An arginine-rich protein surface poses an awkward chemical problem. Its long, mobile, charged side chains are comfortable in water, and a binder has to repay the cost of displacing that water with well-placed contacts. The target here, a YlxR domain-containing protein from Micrococcales, offered such a surface, and the binder was a helical miniprotein of 73 residues.

Target sequence: MSEAAPAGPVRMCVGCRGRDARSTLLRVVVIAREGSPSLVIDRARCLPGRGAWVHARVECVDLAVRRKAFGRALRATIGLDPAEVREQIVKLAVQEQLDTGAEGVGR

Starting binder: PPYEELLSKINKGKIEKEMGKEAFKRLLSLIEGFYRTKNPDYRDEIYDLIDMYPLSDKYMDEIDKLVDEIENQ

The two are predicted to dock like this:
């Protein structure tokens, strides 16, 4: 990093590889679910282990999936199913569009 | 288990060689902070730091196991 460091935590989105304040990113972790690894969003940032950070945007999740970035960042060797994470982010993006209306207001 | 016993499970010399003295000193400080406080902010900073360096997979595995052991204390 050639810039002066900002105060506070910064993380890199595994999808777009952009750096952003931790508060603007979602932490995604792997949990064991019925003997299979599953990706979940760790909204409280309290779940143990490695985390992967991603913008709450469908585009960033889709980039991460295409680039296999979740498996790499979480160091998982078994295929990870991102469907639940993607579904939750789609739901958040749709709700934000409804809240901001046509030609809406940013958040 | 005492902190020094946990640290003995990672290859300190090789990790230092792969990330440099200053970054390695920072890593040790973060691991100690995580050990003493269990505050997940320290864990997240450990991973942010080591992900900036091309650490060999086996040393990454050692650090993963160390973090897991601290979390299970």
């Amino acid at each position: 990093m050639s810039e002066a460091a900002p105060a506070g935590p910064v993380r890199m989105c595994v999808g777009c590889r952009g750096r952003d304040a931790r508060s603007t990113l979602l932490r995604v972790v792997v949990i064991a679910r019925e003997g299979s690894p599953s990706l979940v969003i760790d909204r409280a940032r309290c779940l143990p282990g490695r985390g992967a950070w991603v913008h709450a945007r469908v585009e960033c999740v889709d980039l991460a999936v295409r680039r296999k970035a979740f498996g790499r960042a979480l160091r998982a060797t078994i295929g990870l199913d991102p469907a639940e994470v993607r579904e939750q982010i789609v739901k958040l993006a749709v709700q934000e569009q409804l809240d901001t209306g046509a030609e809406g207001v940013g958040r | 288990p005492p902190y020094e016993e946990l640290l003995s499970k990672i290859n300190k010399g090789k990790i230092e060689k792969e990330m440099g003295k200053e970054a390695f000193k920072r890593l040790l400080s973060l691991i100690e902070g995580f050990y003493r406080t269990k505050n997940p902010d320290y864990r997240d900073e450990i991973y942010d730091l080591i992900d900036m360096y091309p650490l060999s997979d086996k040393y990454m595995d050692e650090i993963d196991k160390l973090v897991d052991e601290i979390e299970n204390q």

All structures were computed, and the effect of each edit was inferred from a model's assessment of the interface, with nothing measured. Each design was made from, and compared with, the best one so far, called the incumbent. The starting binder, the first incumbent, had no reliably predicted position on the target.

The first design carried glutamate in place of both Arg43 and Asp64, and the predicted effect was negative. The model could place neither this binder nor its parent with confidence, so no contacts were available to explain the difference. The starting sequence remained the incumbent.

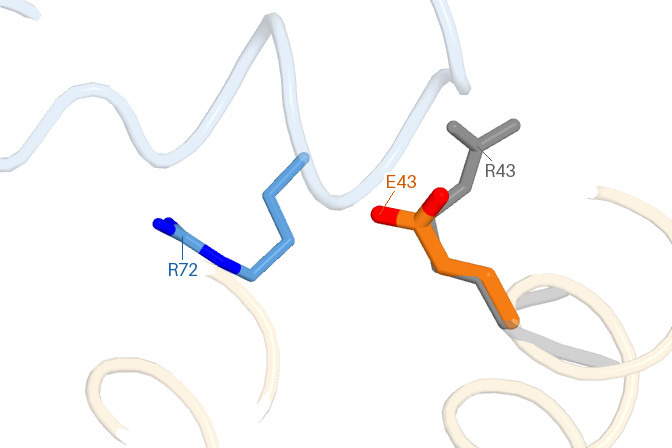
Glutamate in place of binder Arg43 near target Arg72, with the old binder overlaid on the new pose, the old side chain gray, the new one orange and target residues blue. These views use one predicted model apiece and draw its polar contacts as dashes; a bond that most other predictions lack is treated as absent in the text.

Aspartate in place of Glu45, together with tyrosine in place of Asp57, was predicted to be advantageous. A defined pose emerged, in which binder Asp45 formed a salt bridge with target Arg11 and binder Tyr57 grazed target Arg75. A short carboxylate is a plausible partner for arginine, but the credit could not be divided between the edits. Both were carried forward.

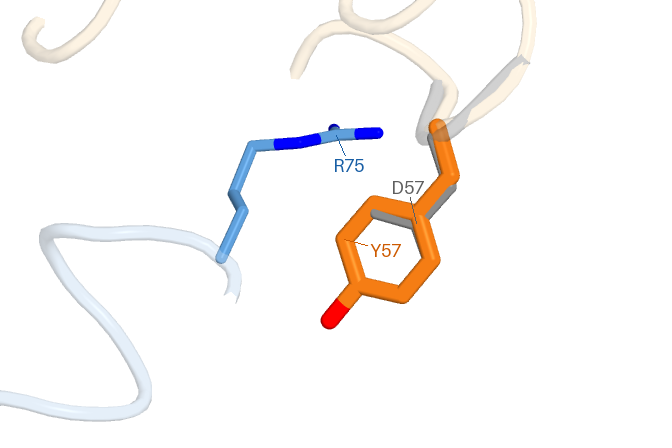
Tyrosine in place of binder Asp57, shown with target Arg75.

Aspartate in place of Arg43 was expected to hurt badly. Binder Arg43 had lain close to target Arg27, a like charge, so an acid might have seemed the natural choice. Yet the arginine had also hydrogen-bonded to the backbone of target Leu47 and Gly49 and rested against Gly49. With aspartate the model lost the pose, suggesting that these loop contacts outweighed the repulsion.

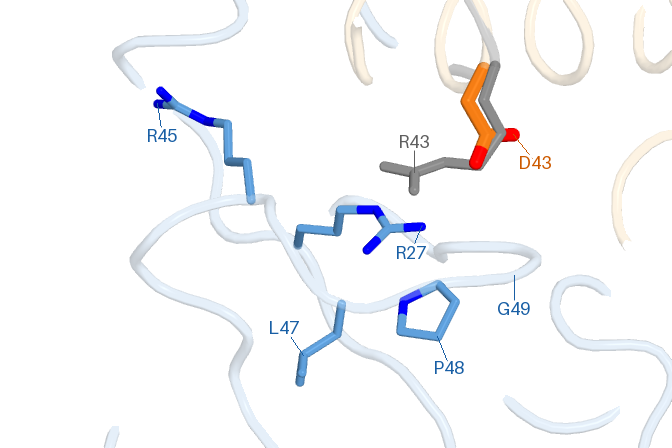
Aspartate in place of binder Arg43, overlaid on the earlier pose with target Arg27, Arg45 and Leu47 to Gly49.

With glutamate in place of Asp44, the predicted effect was strongly negative. Binder Asp44 had paired with target Arg27 while lying against target Trp53, and the variant could not be placed reliably. Since the charge was unchanged, the extra methylene probably did not fit between these strand residues.

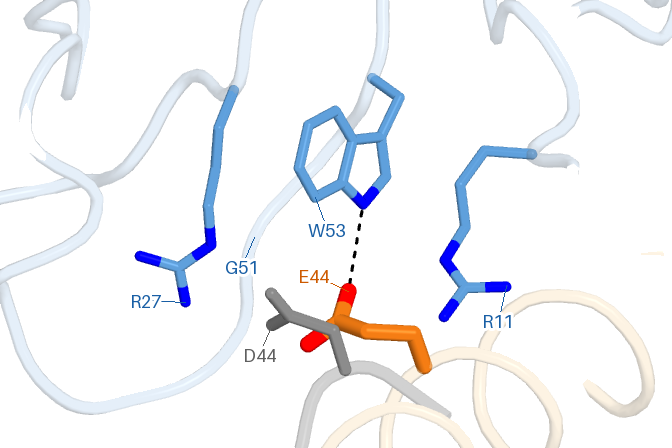
Glutamate in place of binder Asp44, with target Arg11, Arg27, Gly51 and Trp53.

Glutamine in place of Glu71 was expected to help greatly. The side chain stayed against target Pro48, but its hydrogen bond moved from the backbone of target Gly49 to that of Cys46. An amide can donate to a backbone carbonyl, which a carboxylate cannot, and this may have suited the loop.

Other contacts shifted too. Binder Pro40 met target Arg45, and binder Asp41 gained contact with target Pro9 and a backbone hydrogen bond to target Arg11. Binder Arg43 lost its bond to target Gly49, and binder Asp64 its salt bridge with target Arg50. This design became the incumbent.

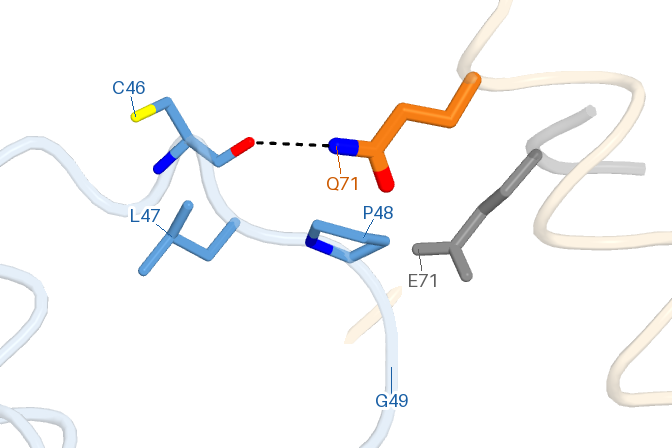
Glutamine in place of binder Glu71, beside target Cys46 to Gly49.

Glutamate in place of Asp64, now on its own, had a positive predicted effect. The aspartate no longer made any consistent contact, whereas binder Glu64 restored the salt bridge with target Arg50, presumably through its longer reach. The edit was kept, although it had been part of the unfavorable first pair.

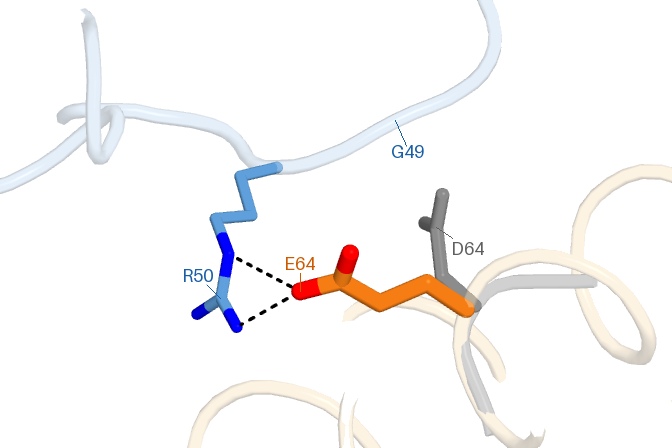
Glutamate in place of binder Asp64, with target Gly49 and Arg50.

Glutamate in place of Gln71, a reversion, was predicted to be very damaging. Contact with target Pro48 survived, but the hydrogen bond to the target Cys46 backbone did not, and binder Pro40 and Asp41 both lost their hold on target Arg45. This supported the inference that the amide helped seat the binder along the loop, so Gln71 stayed.

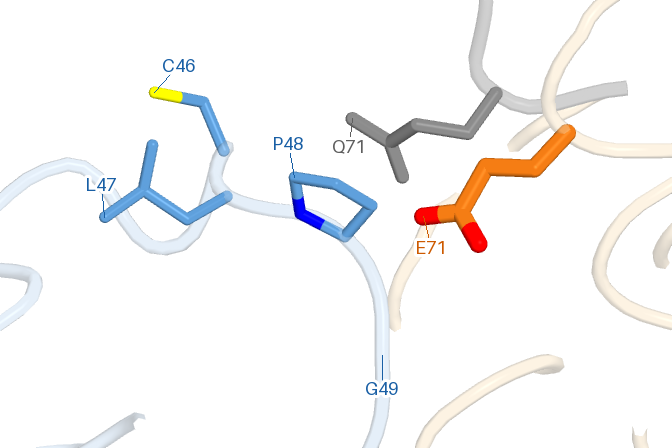
Glutamate in place of binder Gln71, beside target Cys46 to Gly49.

The next design combined lysine in place of Asp44 with valine in place of Asp68, and it was expected to hurt severely. No dependable pose remained. Binder Asp68 had only brushed target Pro48 and Gly49, while the lysine put a positive charge where an acid had paired with target Arg27. That reversal was the likelier cause, though it was not tested alone.

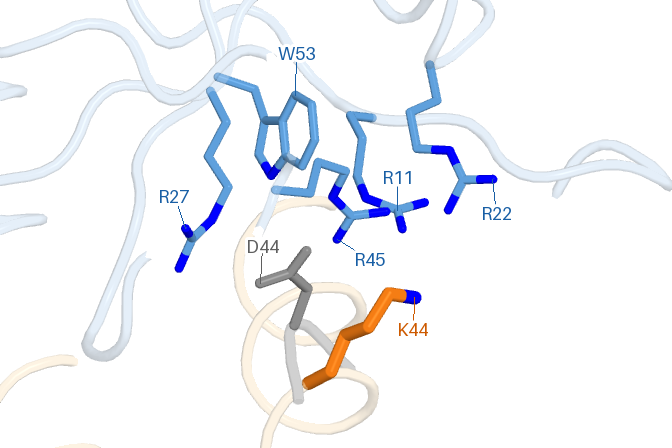
Lysine in place of binder Asp44, with target Arg11, Arg22, Arg27, Arg45 and Trp53.

Tyrosine in place of Asp48 and phenylalanine in place of Gln71 were together predicted to be damaging. Binder Tyr48 gave up the salt bridge with target Arg11, lying against it and hydrogen-bonding to target Arg19. Binder Phe71 covered target Cys46, Leu47 and Pro48 but could not make the backbone hydrogen bond, and binder Asp41 left target Pro9. The added aromatic surface apparently did not repay the lost polar contacts.

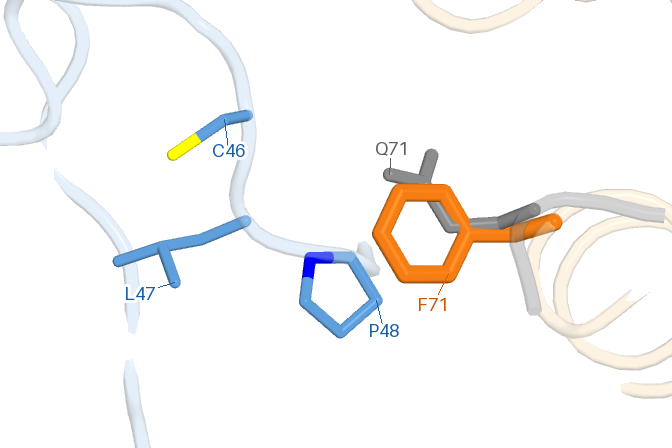
Phenylalanine in place of binder Gln71, with target Cys46, Leu47 and Pro48.

For tryptophan in place of Tyr47 with glutamate in place of Ile50, the predicted effect was sharply negative. The tryptophan kept the tyrosine's contact with target Arg50 but not with target Gly49. Binder Glu50 formed a salt bridge with target Arg50, which the isoleucine had scarcely reached, but binder Asp51 lost its own, so one acid merely displaced another. Binder Met60 gained contact with target Arg75. Either a bulkier ring or an acid at a formerly hydrophobic helix position could have been responsible.

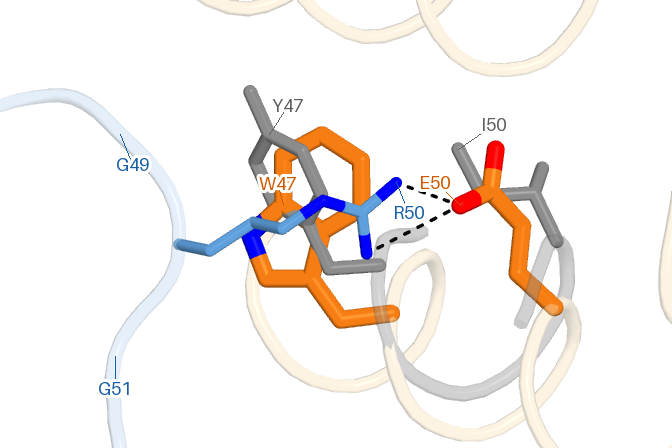
Tryptophan in place of binder Tyr47 and glutamate in place of Ile50, with target Gly49, Arg50 and Gly51.

Lysine in place of Arg43, paired with arginine in place of Asp68, was predicted to be highly damaging. The model no longer settled on a pose. In the incumbent, binder Arg43 hydrogen-bonded to the backbone of target Arg45 and Leu47, a span that lysine's single amino group may be unable to bridge. The added positive charge at binder position 68 could also have contributed.

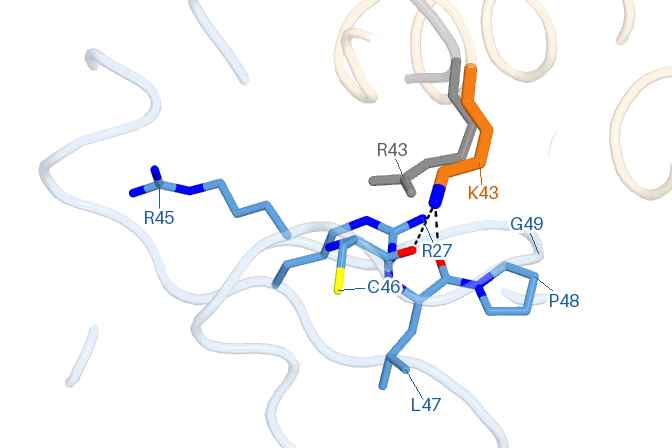
Lysine in place of binder Arg43, with target Arg27 and Arg45 to Gly49.

A design with asparagine in place of Asp45 and alanine in place of Asp68 was expected to hurt considerably. Binder Asn45 still reached target Arg11, but through a neutral hydrogen bond instead of a salt bridge, and binder Ala68 lost the aspartate's faint contact with the loop. The missing charge pair seemed the larger loss, although both edits removed an acid.

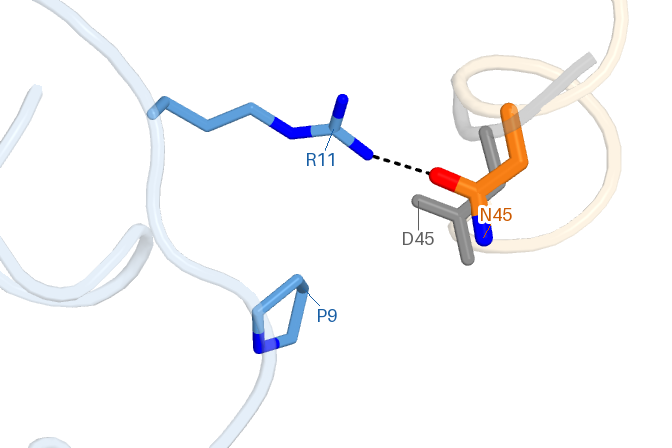
Asparagine in place of binder Asp45, with target Pro9 and Arg11.

Glutamine in place of Tyr47 and serine in place of Tyr57 had a positive predicted effect. Binder Gln47 stayed against target Arg50 and traded contact with target Gly49 for a hydrogen bond to the target Gly51 backbone. Binder Ser57 just reached target Arg75, where the tyrosine had by then no steady partner. Binder Glu64 also settled against target Arg50, and binder Asp68 bonded to the target Gly49 backbone. A slimmer polar side chain at position 47 may have let the loop sit closer, but neither edit was isolated. Both entered the incumbent.

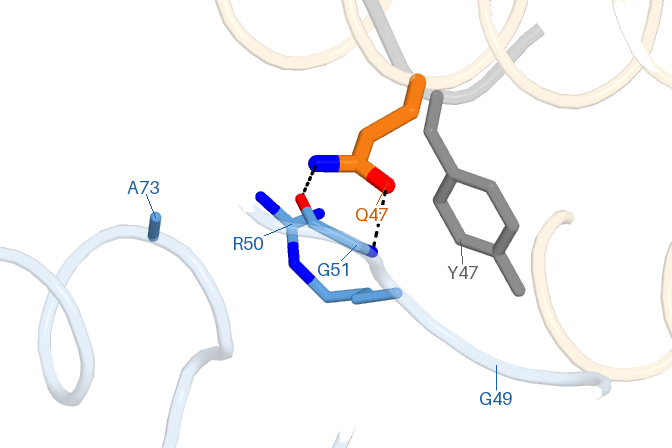
Glutamine in place of binder Tyr47, with target Gly49, Arg50, Gly51 and Ala73.

Glutamate in place of Asp41 was predicted to be very damaging. Like the aspartate, it touched target Pro9 and paired with target Arg22 and Arg45, and it even added a salt bridge with target Arg11. However, the backbone hydrogen bond to Arg11 disappeared, and binder Arg43 came close to the like charge of target Arg45. The longer side chain may have pushed the helix out of its preferred seat.

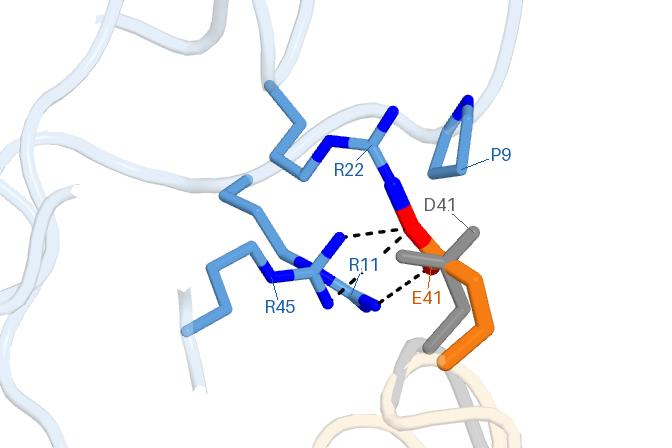
Glutamate in place of binder Asp41, with target Pro9, Arg11, Arg22 and Arg45.

Lysine in place of Asp68 was predicted to be tolerated, with essentially no change. The hydrogen bond to the target Gly49 backbone gave way to simple contact with that residue. Tolerance of a charge reversal suggested a permissive position, and pointed to the accompanying edits in earlier pairs involving Asp68. The incumbent kept its aspartate.

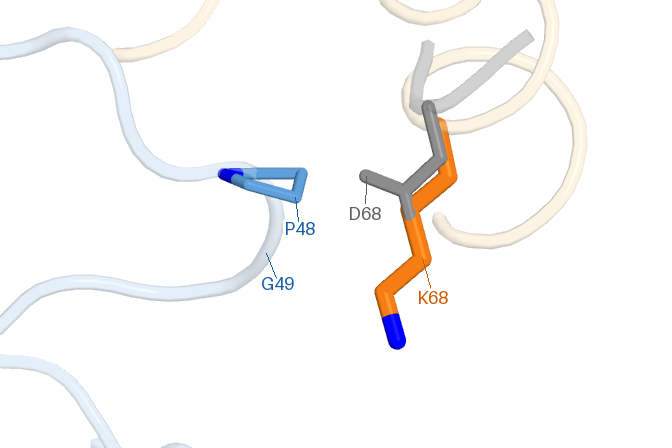
Lysine in place of binder Asp68, with target Pro48 and Gly49.

With tyrosine in place of Arg43 and leucine in place of Asp68, the predicted effect was heavily negative. The binder had no trustworthy placement. Tyrosine removed the repulsion from target Arg27, but probably could not reproduce arginine's bonds to the target Arg45 and Leu47 backbone. Leucine also lacked a side-chain group to bond with target Gly49, though the lysine result made that the weaker explanation.

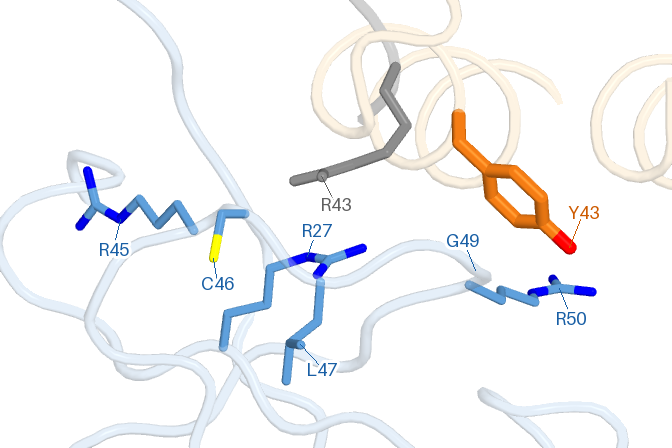
Tyrosine in place of binder Arg43, with target Arg27, Arg45, Cys46, Leu47, Gly49 and Arg50.

Histidine in place of Arg43 alongside lysine in place of Glu64 was expected to hurt greatly. The pose became uncertain, and either edit could have been the cause. Histidine is much shorter than the arginine that had reached the target loop, and lysine brought positive charge to where binder Glu64 had paired with target Arg50 and Arg75.

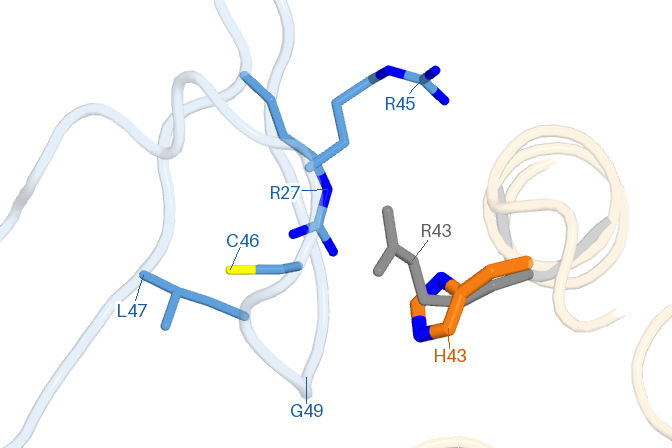
Histidine in place of binder Arg43, overlaid on the earlier pose with target Arg27, Arg45 to Leu47 and Gly49.

Tyrosine in place of Arg43, this time with alanine in place of Glu64, was predicted to be severely damaging. Alanine introduced no repulsion but could form none of the glutamate's salt bridges, and again the model found no convincing pose. Loss of binder Arg43 was the common thread with the preceding two designs.

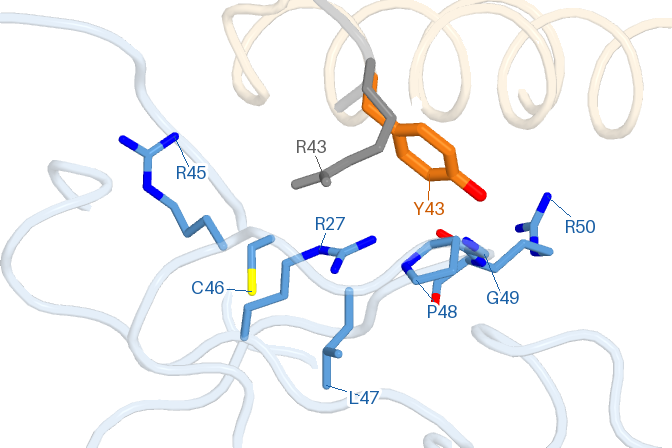
Tyrosine in place of binder Arg43, overlaid on the earlier pose with target Arg27 and Arg45 to Arg50.

Phenylalanine in place of Glu64 had a negative predicted effect. The ring lay against target Arg50, as the glutamate had, but the salt bridges with target Arg50 and Arg75 were gone. The pose survived, suggesting that this acid strengthened the modelled interface without being essential to it. The edit was dropped.

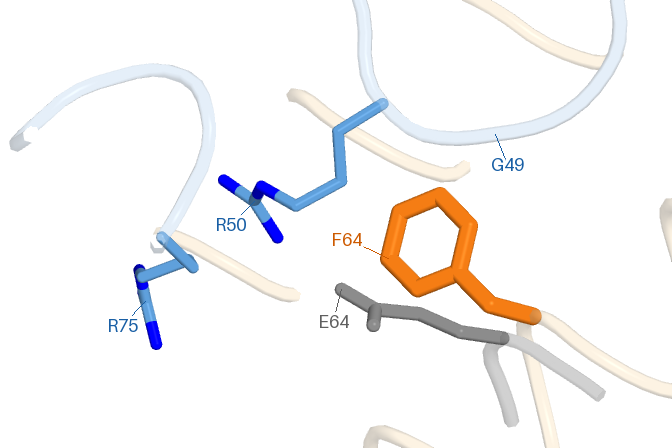
Phenylalanine in place of binder Glu64, with target Gly49, Arg50 and Arg75.

The best design overall was therefore the incumbent carrying Asp45, Gln47, Ser57, Glu64 and Gln71. It was predicted to be far better than the start, with a confidently modelled interface formed by its fourth and fifth helices.

Final binder: PPYEELLSKINKGKIEKEMGKEAFKRLLSLIEGFYRTKNPDYRDDIQDLIDMYPLSSKYMDEIEKLVDEIQNQ

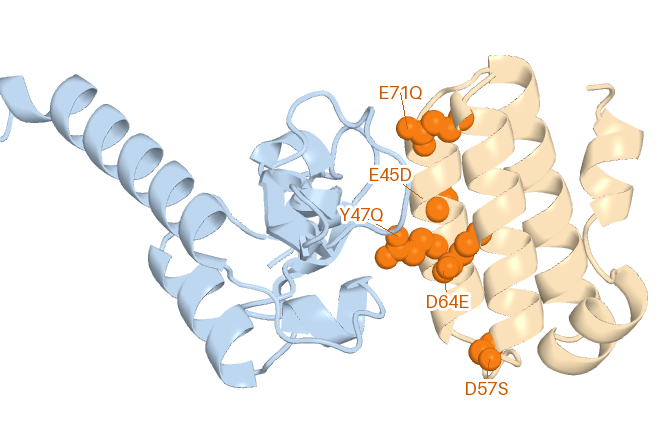
The final complex, with the target pale blue, the binder pale orange and side chains that differ from the start as orange spheres.

The predictions favored acids of the right length facing the target's arginines. Binder position 41, against target Arg22 and Arg45, and position 44, against target Arg27 and Trp53, needed aspartate rather than glutamate. Position 64 did better with glutamate, which reached target Arg50 and Arg75. Binder Asp45 and Asp48 held target Arg11, though they were only changed in paired edits. Binder Asp51 paired with target Arg50 and Asp61 with target Arg75, while binder Pro40 and Met60 added packing, but these four were never varied.

Along the target loop from Arg45 to Gly51, the predictions favored side chains that hydrogen-bond to backbone: arginine at binder position 43, glutamine at 71 and, less certainly, glutamine at 47. Every design lacking Arg43 was predicted to be worse, despite its positively charged neighbor on the target. Position 68 appeared forgiving, and 57 made little contact. The predictions argued against adding acids indiscriminately, lengthening the snug aspartates, or trading salt bridges and backbone hydrogen bonds for aromatic bulk.